The surface covered by this nanobody was mostly helical: a short stretch near the target's N-terminus, the loop following it, and a longer helical stretch where hydrophobic side chains lay among charged ones. The target was a cyclic nucleotide-binding domain-containing protein from Flavobacteriales. All structures and binding outcomes described here were computed, not measured.

Target sequence: MSEIFKRYFQNALPGLTEEKFSLILEKSTLIRLQRKEVICRQGDICTSKIFVSKGLLRNYSTSEDGNEHILQFVNEMSWTTDPESFYNNTSSKLTIEALEPSEIFAFNLNDFNQLRDEIPTLSIFIEELLTRKSMEINNRLLVNISSTPEDKYLHFVKNHPDLLSRVPLHMIASYLGMSRETLSRVRRQILKTV

Starting nanobody: DVQLVESGGGLVQAGGSLRLSCAASGFTFEIYRLYWGRQAPGKGREWVSGISWNGGKTAYAKSVKGRFTISRDNAKNTLYLQMNNLKPEDTALYYCARQNPSRPNKWYWGQGTQVTVSS

The predicted pose of the binder on its target:
Amino acid sequence: MSEIFKRYFQNALPGLTEEKFSLILEKSTLIRLQRKEVICRQGDICTSKIFVSKGLLRNYSTSEDGNEHILQFVNEMSWTTDPESFYNNTSSKLTIEALEPSEIFAFNLNDFNQLRDEIPTLSIFIEELLTRKSMEINNRLLVNISSTPEDKYLHFVKNHPDLLSRVPLHMIASYLGMSRETLSRVRRQILKTV
Amino acid sequence: DVQLVESGGGLVQAGGSLRLSCAASGFTFEIYRLYWGRQAPGKGREWVSGISWNGGKTAYAKSVKGRFTISRDNAKNTLYLQMNNLKPEDTALYYCARQNPSRPNKWYWGQGTQVTVSS
């Protein structure tokens, strides 16, 4: 039983009783993923809202030319899904893949909605998560539109300090919307100006 | 720096009412869910009430539901707790709290305001 999963909800949801935590656990499915295993494949319906208790996932879209475009890295104590697919039962535009051996807890939509109804503090918590995700998406869009490669890299390091040692450079470059060669040059330049 | 400053506590007779305020600064108030908690002498912290970022959803501990009302004024960066029909069991230090769900282990608490309910 993942102690991280229990502590996360105990910390996130004031007044969470053992009974209500047992309900959260009962409605979840623990899934262990090896590196490169996929929990949601582009083109399929993404039926799960996913909490990462251990490991690291990425969300990416593969274009027709085979290029992967990374939208998100998802580390410990973070949530992910393809919201359009999950909420509307439509074909997913994203693949969700483990980059490391990972443990996740998956919730289907009906069970997740039941939990929110029965645990009002969970509903309040999830609303804030959604608001913050919206703000993060807007900020990332702004950075992509208006920032130099150097500023994109500095922003990434500030917001994701643990990912530099966990993620291959070409994936970071994809996430930042630049070539691997550009990212390597930017990293060297920033190290010299320190 | 995140600051949460409670006020409005005091001594009140059973059956009376008080309104607590929590003035917030050092963060973007209107995007955070907020909570009231309390701590009676010799006991651990107890959750009292919570409110979503826009006030659209509220939650209450069973012991206070129907008597307490949480609200917020995002223009004034202030959280409120209206406490009616107070009981001696409501005697406690009342504090407001904030958490960022991206860092769920990091809670910010005010120093609290004392509420004492005499019989």

Residues are numbered sequentially along each chain, not by an antibody scheme. In the starting model, the binder's CDR1 loop met target E128, R132 and M135, CDR2 lay along target P120, S123, I124 and E127, and CDR3 reached from target Y8 and N11 across to F125 and R132. The binder's framework residue W47 rested on target P14, G15 and T121. Each candidate was made from, and compared with, the best design so far, called the incumbent.

The first candidate combined N54->S in CDR2 with R103->P in CDR3, and it outperformed the starting design in silico. Neither original residue had held a steady contact. Now S54 hydrogen-bonded to target E127, as did the binder's S52 and W53, while P103 settled against target M77. Target F125 exchanged binder P101 for P104 as a partner. Proline may have steadied its loop, but the credit could not be divided between the changes. Both were carried forward.

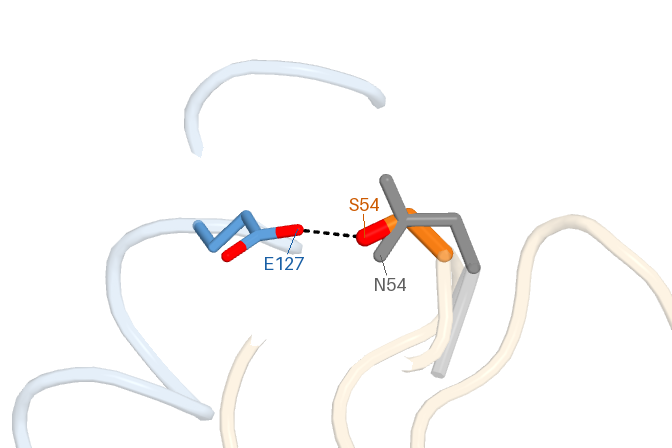
Close-up of N54->S beside target E127, with the old side chain in gray, the new one in orange and the target in blue. In every panel, a dashed line is a polar contact in that particular model; the discussion ignores those that don't recur across predictions.

With P104->L in CDR3, the next candidate underperformed the incumbent. Proline had nestled against target Y8, A12 and F125, whereas leucine only grazed N11 and M77, and the binder's P103 lost its own packing against M77. The compact ring probably supplied a shape that another hydrophobic side chain could not reproduce, and proline stayed.

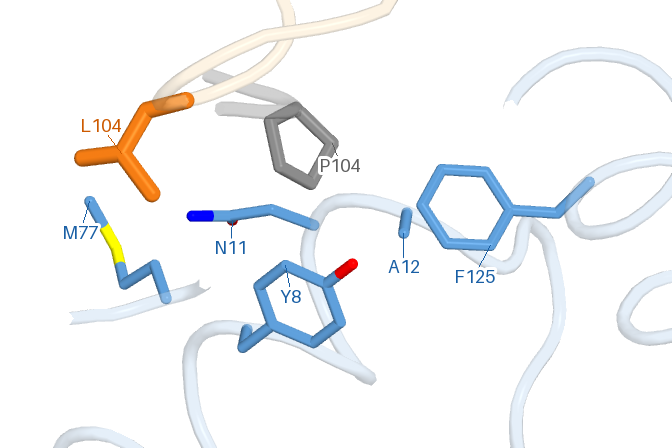
P104->L, shown with target Y8, N11, A12, M77 and F125.

Y35->E in CDR1 came out about level with the incumbent and was not kept. Glutamate lay against target P14 as tyrosine had, suggesting that this contact did not require a ring. Elsewhere, the binder's S52 lost its hydrogen bond to target E127, while the gains included a salt bridge from binder K57 to that same glutamate.

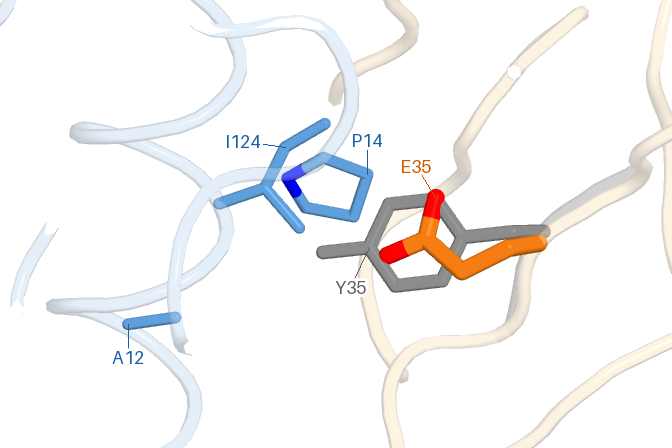
Y35->E, shown with target A12, P14 and I124.

The CDR2 change W53->L outperformed the incumbent in silico and was adopted. Tryptophan had hydrogen-bonded to target E127 and T131. Leucine's side chain could not do so, but it fitted against E127, E128 and T131, and E127 gained a backbone hydrogen bond from binder S54 and a salt bridge from binder K57. Even charged residues offer carbon atoms to pack against, and the smaller side chain may have let the loop sit more comfortably on them.

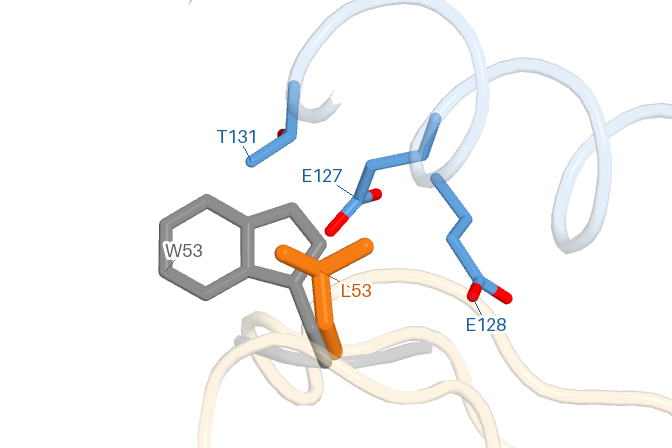
W53->L beside target E127, E128 and T131.

At the same position, L53->F underperformed, so leucine remained. Phenylalanine touched the same target residues, E127, E128 and T131, and the binder's Y32 even gained a hydrogen bond to target R132. The contacts did not explain the decline, although the results for both tryptophan and phenylalanine suggested that a rigid aromatic ring fitted this site less well.

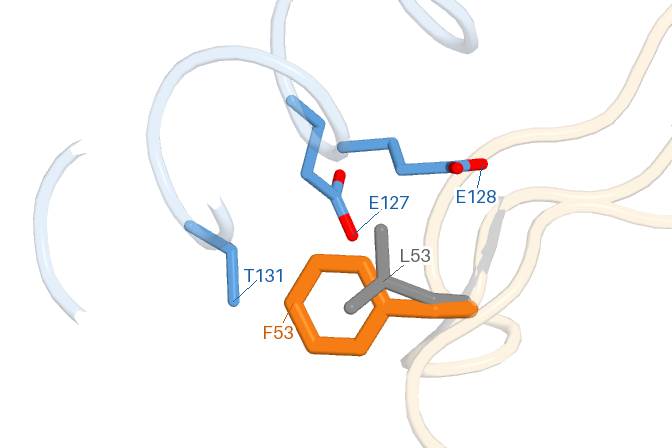
L53->F beside target E127, E128 and T131.

Pairing I31->W in CDR1 with L53->Y in CDR2 gave a candidate that underperformed in silico and was set aside. W31 preserved isoleucine's backbone hydrogen bond to target R132 and its contact with M135. Y53, however, packed only against target E127, which lost its hydrogen bonds to binder S52 and the S54 backbone, along with its salt bridge to K57. This was consistent with a poor fit for aromatics at 53, but W31 might have contributed too.

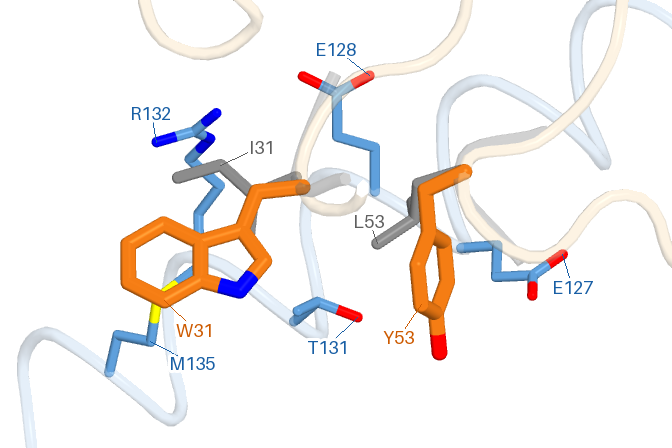
I31->W and L53->Y, with target E127, E128, T131, R132 and M135.

W107->T in CDR3 made little difference, and the incumbent stood. Tryptophan had leaned on target P14, while threonine found no lasting partner, and the binder's K57 picked up a hydrogen bond to target S123. The lost contact may have been dispensable because binder Y35 and W47 also covered P14.

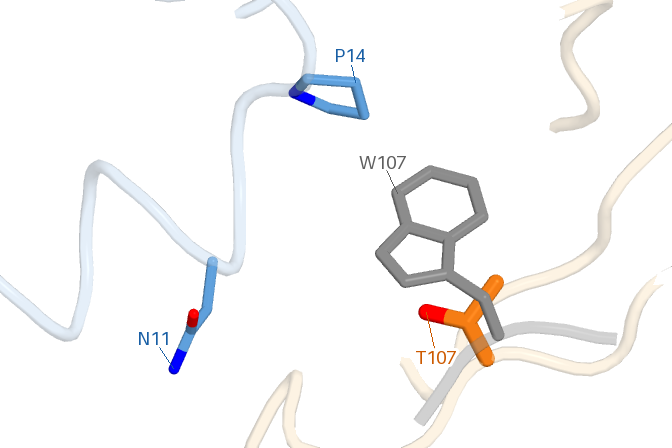
W107->T near target N11 and P14.

The candidate carrying I51->D in CDR2 underperformed by a wide margin and was dropped. Both residues merely brushed target I124, yet the binder's L53 lost its packing against target E127. In nanobodies, this isoleucine usually points into the domain and supports CDR2. Burying a charge there could have disturbed the loop, which would explain how a position with so little target contact mattered so much.

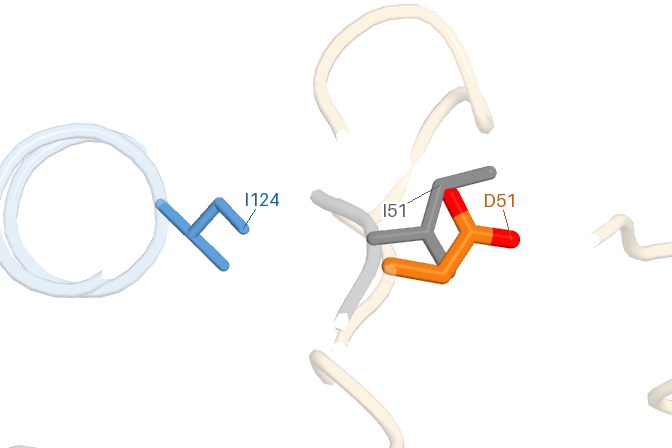
I51->D near target I124.

Y32->H in CDR1 roughly matched the incumbent and was not adopted. Histidine kept a ring against target R132, as tyrosine had, and added a hydrogen bond to it. Meanwhile, the backbone of binder I31 lost its bond to the same arginine, so the gain and the loss may have cancelled.

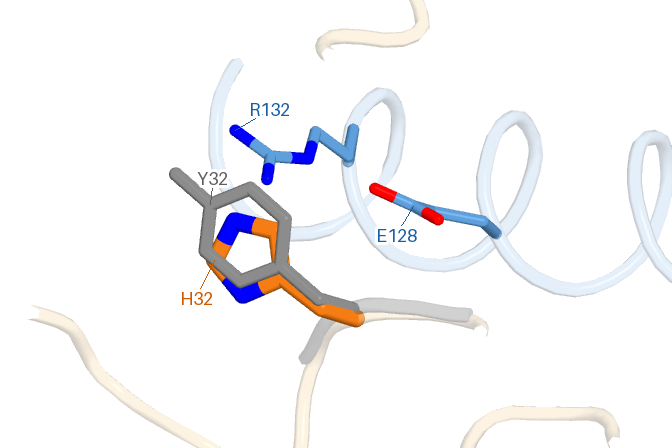
Y32->H, shown with target E128 and R132.

Together, Y32->G in CDR1 and S52->T in CDR2 underperformed heavily in silico, and neither was kept. Glycine removed the ring that had lain against target R132, and binder I31 lost its backbone bond there. Threonine still touched target I124 and E127 but lacked serine's hydrogen bond to E127, which also lost the packing of binder L53 and the backbone bond from S54. New contacts by binder K57 and A59 did not compensate. With both loops affected, neither change could be blamed alone.

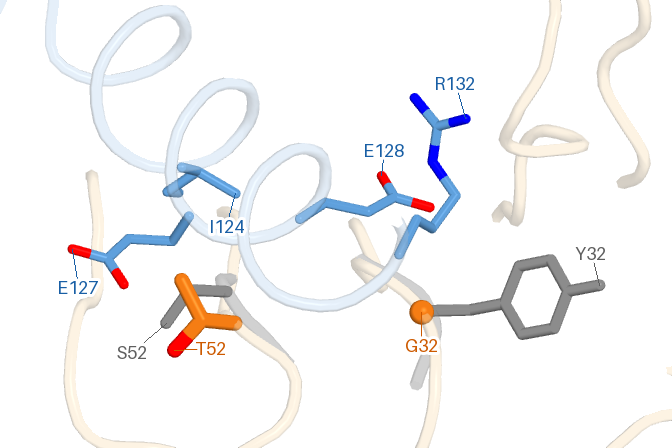
Y32->G and S52->T, with target I124, E127, E128 and R132.

After K57->G in CDR2, predicted performance was about the same, and lysine stayed. It had touched target S123 and formed a salt bridge with E127, but it also sat near the positive charge of target R116. Glycine only skimmed target I124. Removing an attraction together with a repulsion may have left little net effect.

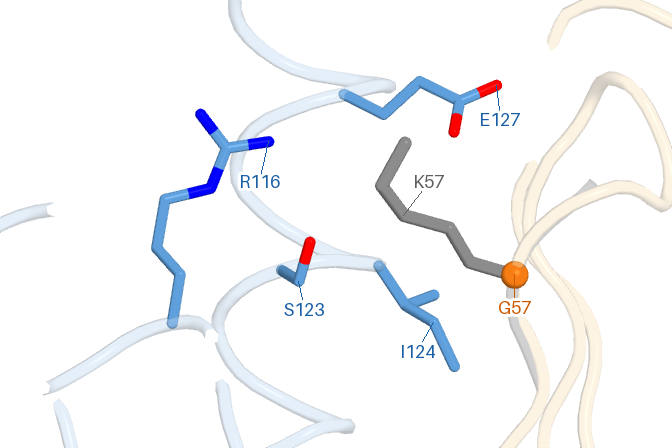
K57->G among target R116, S123, I124 and E127.

A candidate with Y32->F in CDR1 and P101->S in CDR3 ran about even with the incumbent and did not replace it. Phenylalanine maintained tyrosine's contact with target R132. Proline had rested on target E128 and R132, whereas serine gave up R132 and added a hydrogen bond to E128, plausibly a fair exchange on this polar patch.

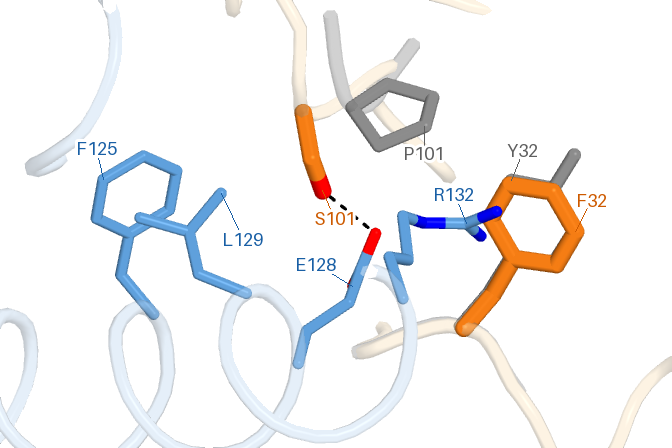
Y32->F and P101->S, with target F125, E128, L129 and R132.

T58->V in CDR2 was essentially neutral and was not carried forward. The two side chains are similar in shape, and each made only glancing contact with target P120 and I124. Swapping a hydroxyl for a methyl group apparently mattered little at this edge of the interface.

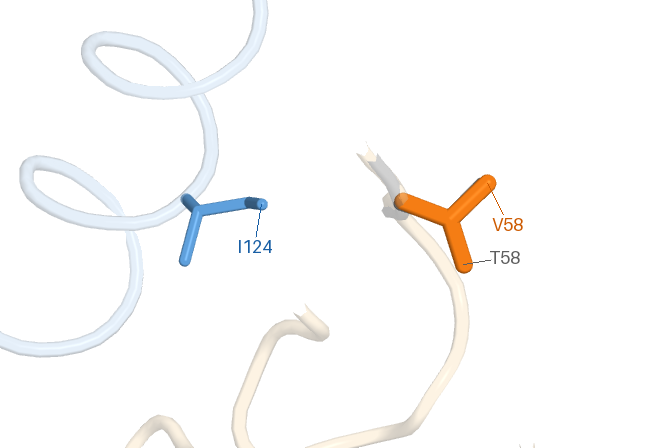
T58->V near target I124.

With R33->G in CDR1, the candidate outperformed the incumbent in silico and took its place. Arginine had formed a salt bridge with target E128, hydrogen-bonded to the A12 backbone and pressed against I124 and F125. Glycine retained only the bond from its own backbone to E128. Around it, binder I31 gained packing against target T131 and R132, and binder Y35 against target I124, although binder K57 lost its salt bridge and Q99 its bond to target N11. Arginine's contacts may not have repaid the cost of fitting a long, charged side chain into a partly hydrophobic site.

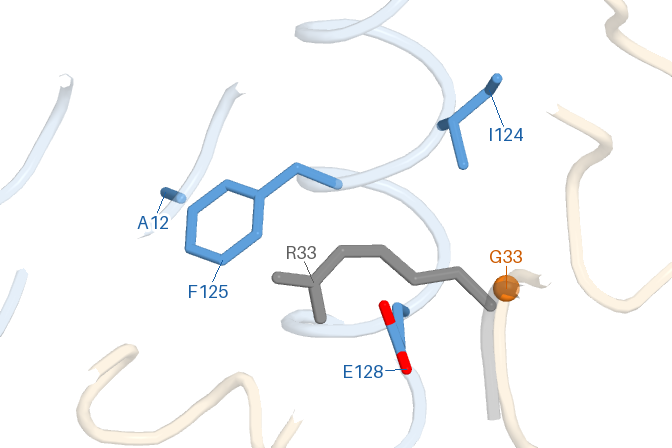
R33->G among target A12, I124, F125 and E128.

S54->T in CDR2 performed much like the new incumbent, which was retained. Serine had hydrogen-bonded to target E127 through both side chain and backbone, while threonine scarcely reached it. The contacts did not explain this tolerance, and the result cautioned against crediting those bonds for the earlier success of the pair that introduced S54.

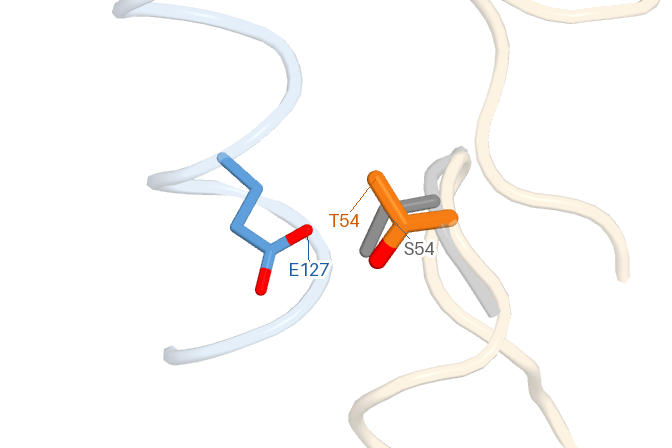
S54->T beside target E127.

Tried alone, Y32->F in CDR1 neither outperformed nor underperformed appreciably, and tyrosine stayed. Either ring lay against target R132. Aromatic faces commonly pair well with arginine's flat, charged end, and the tyrosine hydroxyl seemed to add little here.

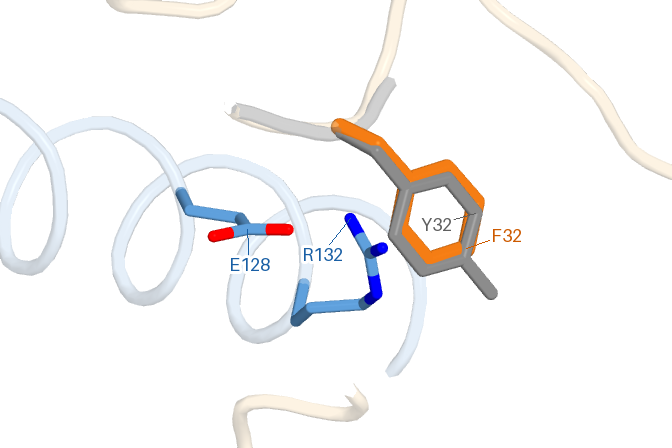
Y32->F, shown with target E128 and R132.

The CDR3 change S102->I left the prediction about where it was and was not taken up. Serine had hardly met target L129, whereas isoleucine packed against both L129 and R132. The added contact brought no clear benefit, for reasons the structures did not reveal.

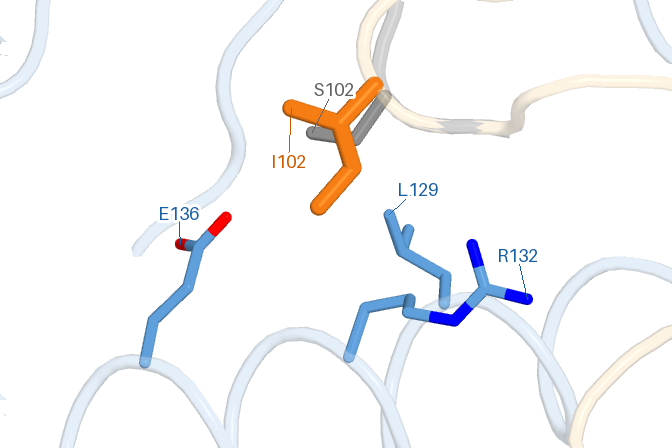
S102->I near target L129, R132 and E136.

S52->I in CDR2 greatly underperformed the incumbent in silico, so serine was kept. Isoleucine touched target I124 and E127 but could not make serine's hydrogen bond. Target E127 also lost the packing of binder L53 and the backbone bond from S54, and binder I31 came away from target T131. Since serine's bond had disappeared without penalty in the Y35->E candidate, crowding by a branched side chain was the likelier cause, a reading that also fitted the earlier candidate containing T52.

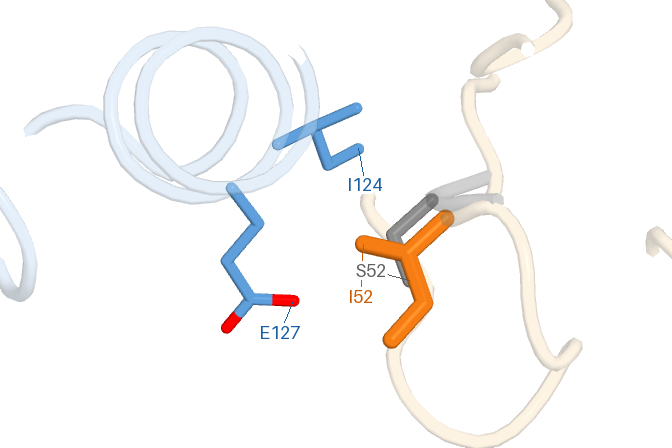
S52->I beside target I124 and E127.

The best design overall carried R33->G, W53->L, N54->S and R103->P, and it far outperformed the starting nanobody in silico, with a confidently predicted interface.

Final nanobody: DVQLVESGGGLVQAGGSLRLSCAASGFTFEIYGLYWGRQAPGKGREWVSGISLSGGKTAYAKSVKGRFTISRDNAKNTLYLQMNNLKPEDTALYYCARQNPSPPNKWYWGQGTQVTVSS

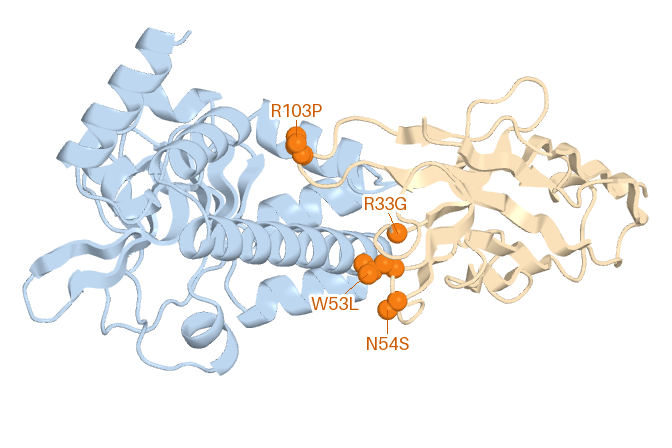
The whole final complex, with the target in pale blue, the binder in pale orange and the side chains that differ from the start as orange spheres.

For this target, the predictions favored a close fit along the helix bearing I124, E127, E128 and T131. On the binder, that meant glycine rather than arginine at 33, bonding to target E128 through its backbone, a small serine at 52, and leucine rather than an aromatic at 53. Serine or threonine served at 54. Further along, binder I31 covered target T131, R132 and M135, and tyrosine, phenylalanine or histidine at 32 supplied a ring for R132. In CDR3, proline was favored at 104, against target Y8, A12 and F125, with P103 beside it on target M77. Binder W47 covered the loop at target P14 and G15, though its importance was not tested.

The predictions disfavored a charge like aspartate's at binder position 51, branched side chains at 52, aromatic bulk at 53 and leucine at 104, while removing the ring at 32 remained suspect. Every large decline coincided with binder L53 losing its packing against target E127. Preserving the way CDR2 sat on that helix therefore appeared to matter more for predicted binding than adding any single hydrogen bond or salt bridge.